Side-chain replacements in a minibinder against an archaeal core-binding domain

An arginine on a helix of the target, within reach of three acidic binder side chains, is the most distinctive residue of this site. The target is a core-binding (CB) domain-containing protein from a Candidatus Bathyarchaeota archaeon, and the binder is an 86-residue minibinder. All structures and outcomes here are computed, not measured.

Target sequence: MGRAKYGYLLQDIDIKRWYENVARGSEVTADVYLRRLGAFCKHFKLKPKRLVALGEDELYNLLLDYVSALERAGRAGSYIESALKAVKSWLAHNGIEIRRRIKIRGARDTPSLTVDQNFRGMIP

Starting binder sequence: GFKSWEDAADFMTRDAEEWEEEGDPQYPRLARLRNNFLDALDAYERAGGGDGELYDRMFDRFEEYMEFRSRNRKRLAAARAARAAQ

This is the structural model for those sequences.
């Protein structure tokens, strides 16, 4: 394990379970997500487990505020998008879904895919 | 997402070659970032693949490449659309 920067987060069994589940799809993605979650939590001075205790409205506002902060800092859209994906992945691991749209300046024009496509995603 | 760092290295190799073939003016900078990542990956592997500091340095080079690429997304998409229309 070569994860120094946010590796301490894996001491929590729930974080480790989330990380290992993401890593089944891609170990690189899991390491990206760990860095993004760590940076998000450091920014707000919150632990990842404290995020799970917040209400949906507060979580949505934190995500909006984080996007604004990253845009002011000049981060690229792909970085900001991966940050949102990582935090949402951790929240989804805990049964929390943020469905409200969050736009990123200079981001792709891909619409939200939260409609019924999940049931009929189908074929290949 | 990449399944392994070798997959990321393969992607960067093909991606930078594509920029070169397209005559992209930012190719020299992208190529430098690719080389920085490949060098850091090699150092990490030569050290046995367990050094946390070398891992973080390799990861930083990977993110520098990907973020630079992302900043060039609109220009890259326009160039590829123009090529496909020929």

The arginine is target R35, and its partners are binder D56, D60 and E63. They lie on the binder's third helix, which supplies most of the starting contacts. Each candidate is compared with the baseline, the best design up to that point.

1. Grafting F to Y at position 62 onto the baseline leaves its predicted grip about the same. Both rings rest against target V28 from the third helix, and the added hydroxyl finds no evident partner. F62 stays.

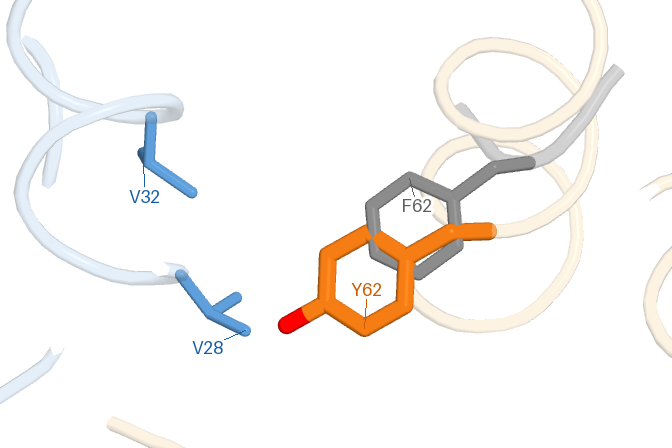
F to Y at position 62 beside target V28 and V32, with the old side chain gray, the new one orange and target residues blue. The close-ups each come from a single predicted structure, whose polar contacts are dashed; the text goes by what most predictions agree on, which may be fewer bonds.

2. The model suggests that W to V at position 5, with S to F at position 70, severely hinders recognition. In the baseline, W5 of the first helix covers target V28, and S70 of the third hydrogen-bonds to target S78 and its backbone. The candidate cannot be placed reliably. Lost nonpolar surface and a bulky ring in place of a hydroxyl are both plausible causes. Neither replacement is kept.

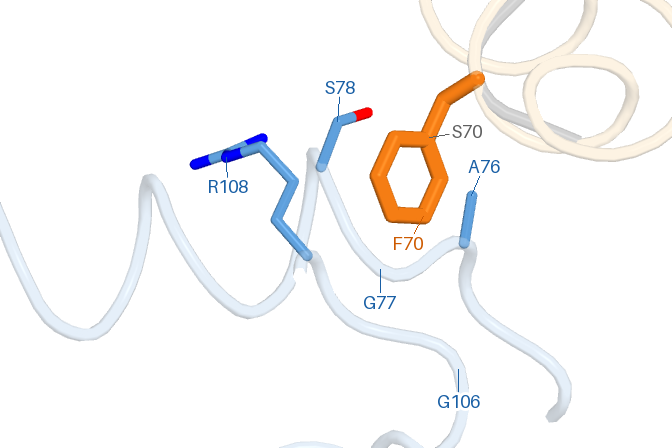
S to F at position 70, laid onto the earlier pose, near target A76, G77, S78, G106 and R108.

3. With R to D at position 71, the binder is predicted to be looser than the baseline. R71, late in the third helix, hydrogen-bonds to the backbone of target G74 and lies against A76. Aspartate only grazes them, the pose shifts, and binder S70 loses its bond to the target S78 backbone. A short acid probably cannot replace a long hydrogen-bond donor here, and R71 stays.

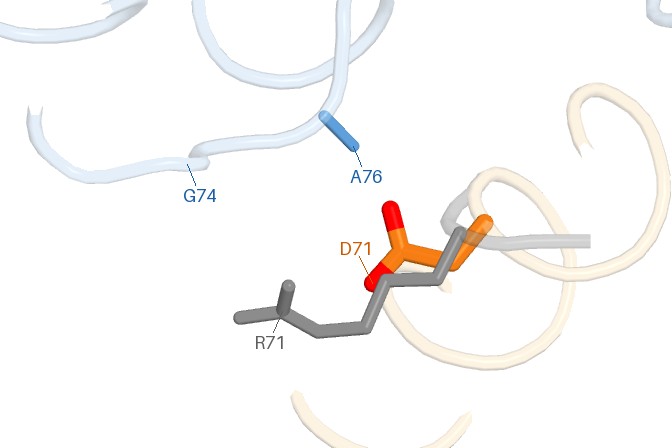
R to D at position 71 near target G74 and A76, with the old binder laid onto the new pose.

4. Introducing G to Y at position 52 and Y to R at position 55 greatly loosens the predicted grip. Early in the third helix, G52 skims target G2 and A4, while Y55 contacts target G2, R3 and D31 and hydrogen-bonds to D31. No dependable pose emerges. Tyrosine may crowd the target's N-terminus, or arginine may suit the neighborhood of target R3 poorly, but the effects cannot be separated. Both are dropped.

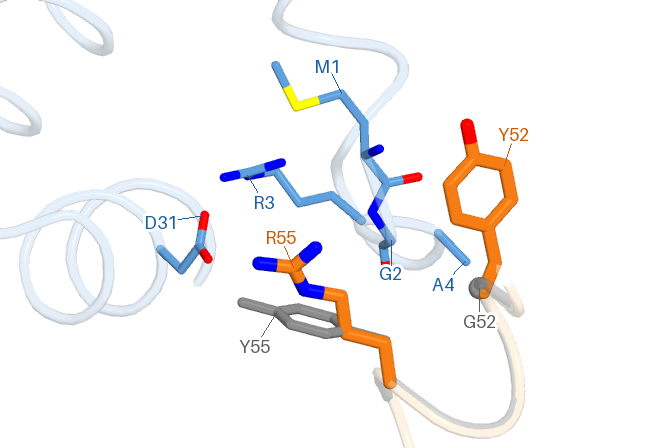
Y to R at position 55 and G to Y at position 52, laid onto the earlier pose, near target M1, G2, R3, A4 and D31.

5. According to the model, F to M at position 59 enhances recognition. Both side chains sit against D31, V32 and R35 on the target helix. Elsewhere, binder D56 gains a hydrogen bond to the target A4 backbone, and binder E67 meets target Y79. Flexible methionine may fit this surface better than a rigid ring, letting its neighbors settle. M59 enters the baseline.

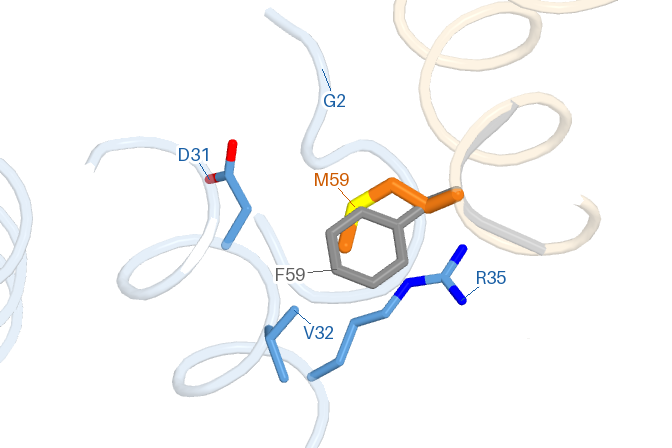
F to M at position 59 near target G2, D31, V32 and R35, with the old binder laid onto the new pose.

6. A binder carrying E to S at position 18 and E to L at position 63 is expected to be far looser than the baseline. Position 18, in the first helix, has no consistent target contact either way. E63 forms salt bridges with target R35 and R36, which leucine only brushes. The pose shifts, and although binder F62 and M66 pick up nonpolar contacts, E67 leaves target Y79 and S70 loses its bond to the target S78 backbone. The missing charge at 63 is the likelier cause, but this pair does not isolate it. Both are rejected.

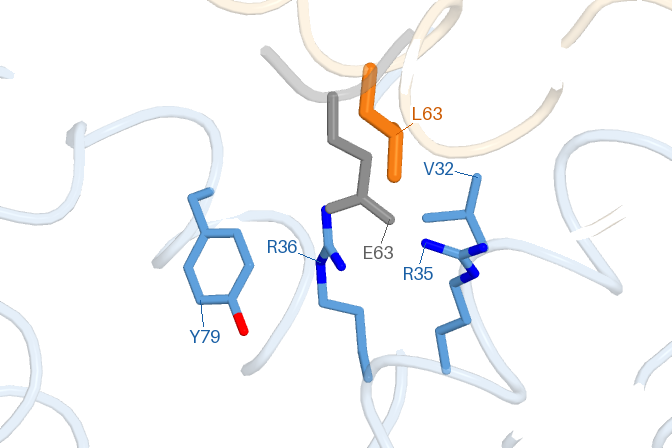
E to L at position 63 near target V32, R35, R36 and Y79.

7. Placing E to D at position 53 on the baseline leaves the modelled grip essentially unchanged. Either acid makes only glancing contact with target A4, so length seems unimportant at this edge of the third helix. E53 stays.

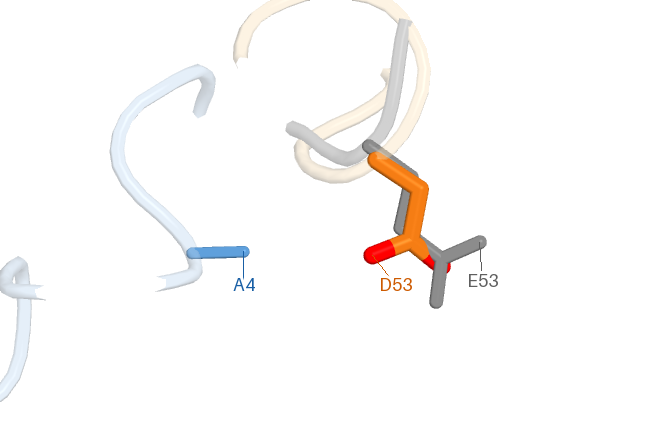
E to D at position 53 near target A4.

8. The model suggests that Y to H at position 55, with S to D at position 70, improves recognition. Histidine gives up tyrosine's contact with target G2 but lies against and hydrogen-bonds to both R3 and D31. Its compact ring can donate and accept hydrogen bonds, which may suit this mixed-charge pair. D70 rests against target S78 without serine's backbone bond. Binder F2 and K3 gain backbone bonds to target V28 and E27, and W5 meets E27, while binder E67 and R71 lose contact with target Y79 and A76, respectively. Both replacements are carried forward, their separate contributions unresolved by this comparison.

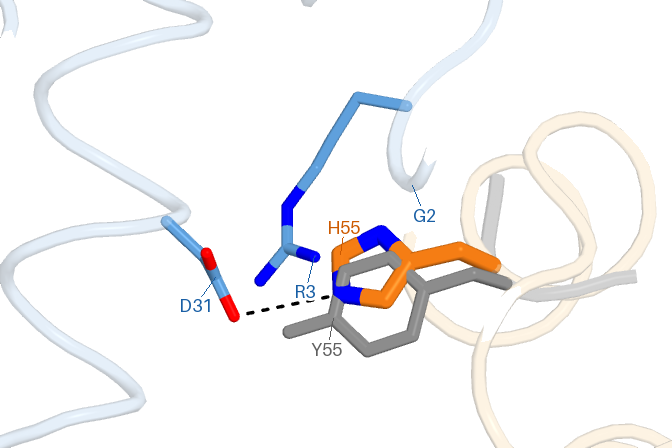
Y to H at position 55 near target G2, R3 and D31.

9. With G to V at position 50, predicted binding is on par with the baseline. This loop glycine makes a backbone hydrogen bond with target G2, whereas valine scarcely reaches it and the pose shifts. The bond appears dispensable. G50 stays.

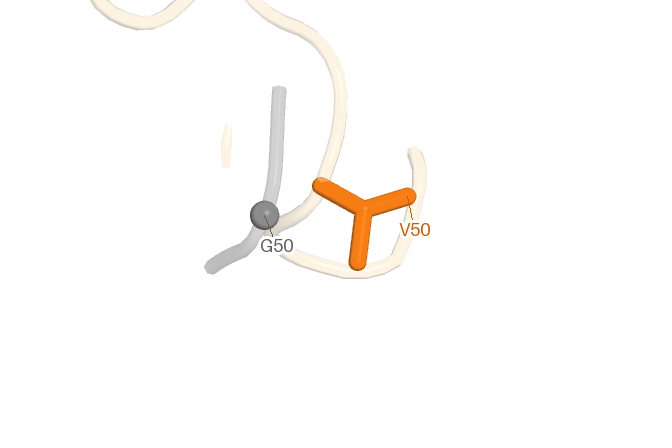
G to V at position 50, with no target residue close enough to draw.

10. Adding S to T at position 4 has little effect on the predicted grip. Both residues, in the binder's N-terminal loop, only skirt target E27 and V28. Binder F2 loses its backbone bond to target V28 without evident cost. S4 stays.

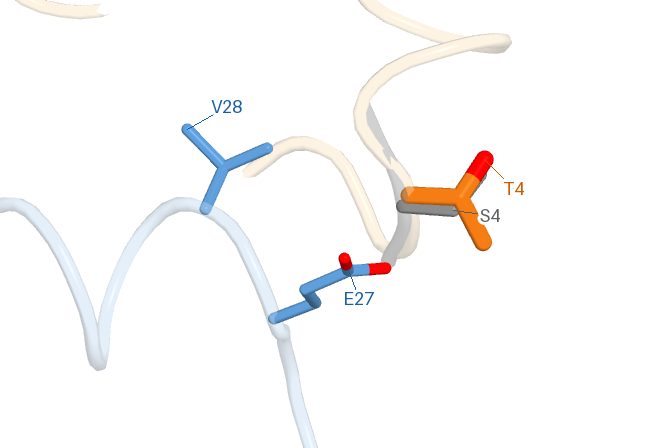
S to T at position 4 near target E27 and V28.

11. In the model, E to R at position 21 does not appreciably affect recognition. Neither side chain engages the target consistently from this first-helix position, which probably explains why charge reversal is tolerated. E21 stays.

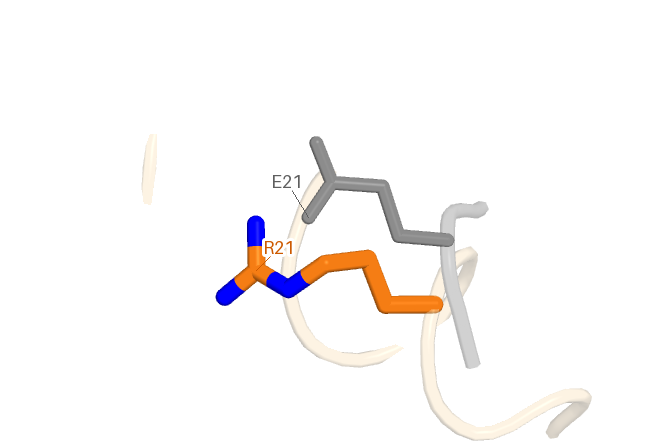
E to R at position 21, with no target residue close enough to draw.

12. With L to V at position 76, the binder is expected to hold about as tightly as the baseline. This position, far along the third helix, has no lasting target contact in either form. A like-charge approach between binder R73 and target R108 disappears but brings no clear benefit. L76 stays.

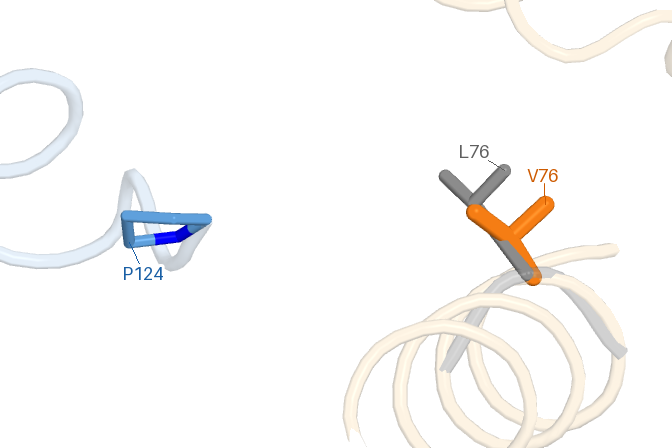
L to V at position 76 near target P124.

13. Grafting E to L at position 63 alone onto the baseline loosens the predicted grip. The salt bridges with target R35 and R36 give way to marginal contact, and the pose shifts. Binder E67 also loses its salt bridge with target R75, and binder R73 its bond to the target G106 backbone. An acid here appears to hold the helix in position, which supports the reading of candidate 6. E63 stays.

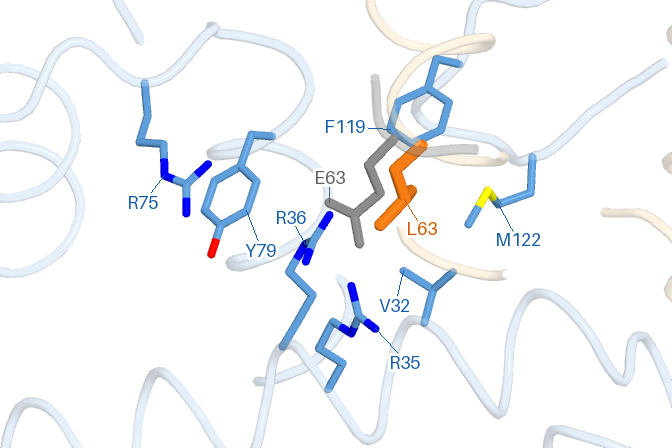
E to L at position 63 near target V32, R35, R36, R75, Y79, F119 and M122.

14. The model suggests that F to I at position 62, with R to K at position 71, strongly impairs recognition. F62 lies against target V28, but isoleucine meets L113 instead, and lysine loses arginine's bond to the target G74 backbone. In the shifted pose, the binder's N-terminal residues leave target E27 and V28 for S112 and L113. Losing either the ring or the guanidinium group could be responsible. Neither replacement is kept.

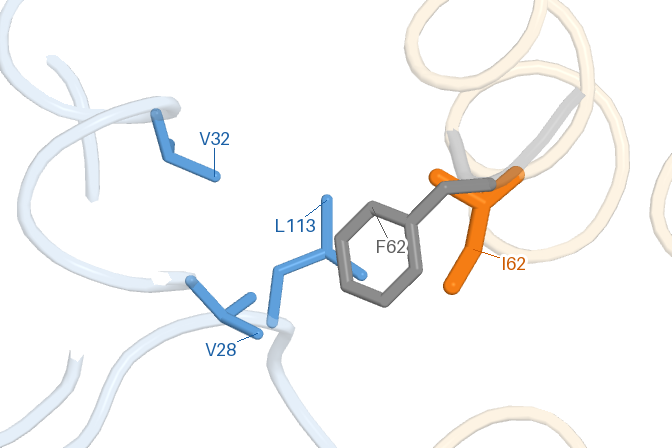
F to I at position 62 near target V28, V32 and L113.

15. With D to S at position 70, computed binding is comparable to the baseline. Serine hydrogen-bonds to target S78 where aspartate lay against it, the pose shifts, and binder R73 loses its bond to the target G106 backbone. Since this reversal is tolerated, H55 probably accounts for the gain in candidate 8. D70 stays.

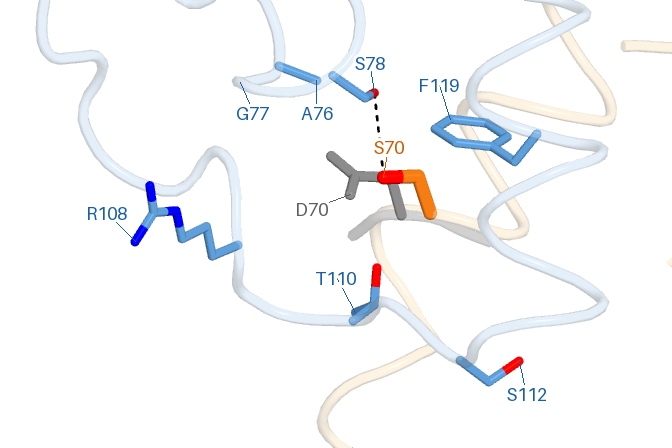
D to S at position 70 near target A76, G77, S78, R108, T110, S112 and F119.

16. Introducing E to D at position 63 improves the predicted grip. Aspartate keeps the salt bridges with target R35 and R36 and adds contact with Y79. Binder E67 gains a bond to the target A76 backbone and contact with Y79, and binder R71 returns to A76, although F2 loses its backbone bond to target V28. The shorter acid may draw the helix closer while preserving the charge that leucine lacks. D63 enters the baseline.

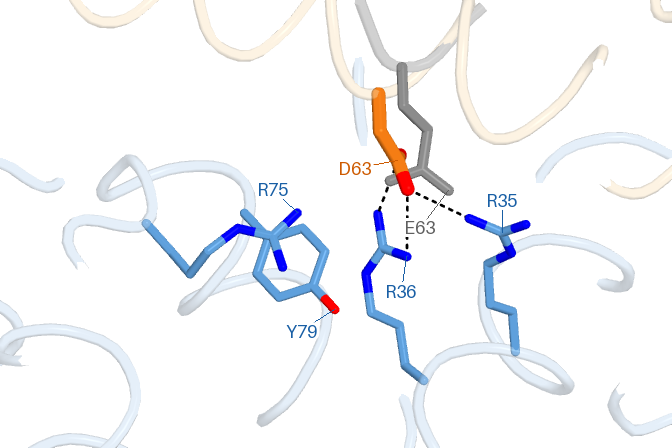
E to D at position 63 near target R35, R36, R75 and Y79.

The best design overall is candidate 16, which carries H55, M59, D63 and D70. Its interface is modelled with confidence, and it is predicted to bind far better than the starting design.

Final binder sequence: GFKSWEDAADFMTRDAEEWEEEGDPQYPRLARLRNNFLDALDAYERAGGGDGELHDRMMDRFDEYMEFRDRNRKRLAAARAARAAQ

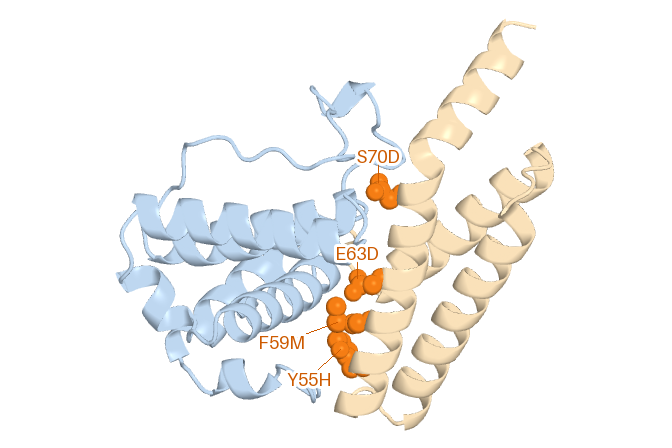
The final complex, with the target pale blue, the binder pale orange and side chains that differ from the start as orange spheres.

The predictions favor a binder helix that presents acids to the target's arginines: D60 to R35, D63 to R35 and R36, and E67 to R75. At binder position 63, aspartate is preferred to glutamate, and leucine is disfavored. They also favor methionine at 59 against target D31, V32 and R35, probably histidine at 55 by target R3 and D31, and arginine rather than aspartate at 71 for the target G74 backbone. Position 70 accepts serine or aspartate, and 62 accepts phenylalanine or tyrosine. Shrinking W5 or F62, adding a ring at 52 or 70, arginine at 55 and lysine at 71 all warrant caution, though each is tested only in a pair. The replacements tried alone at peripheral binder positions 4, 21, 50, 53 and 76 offer no predicted gain.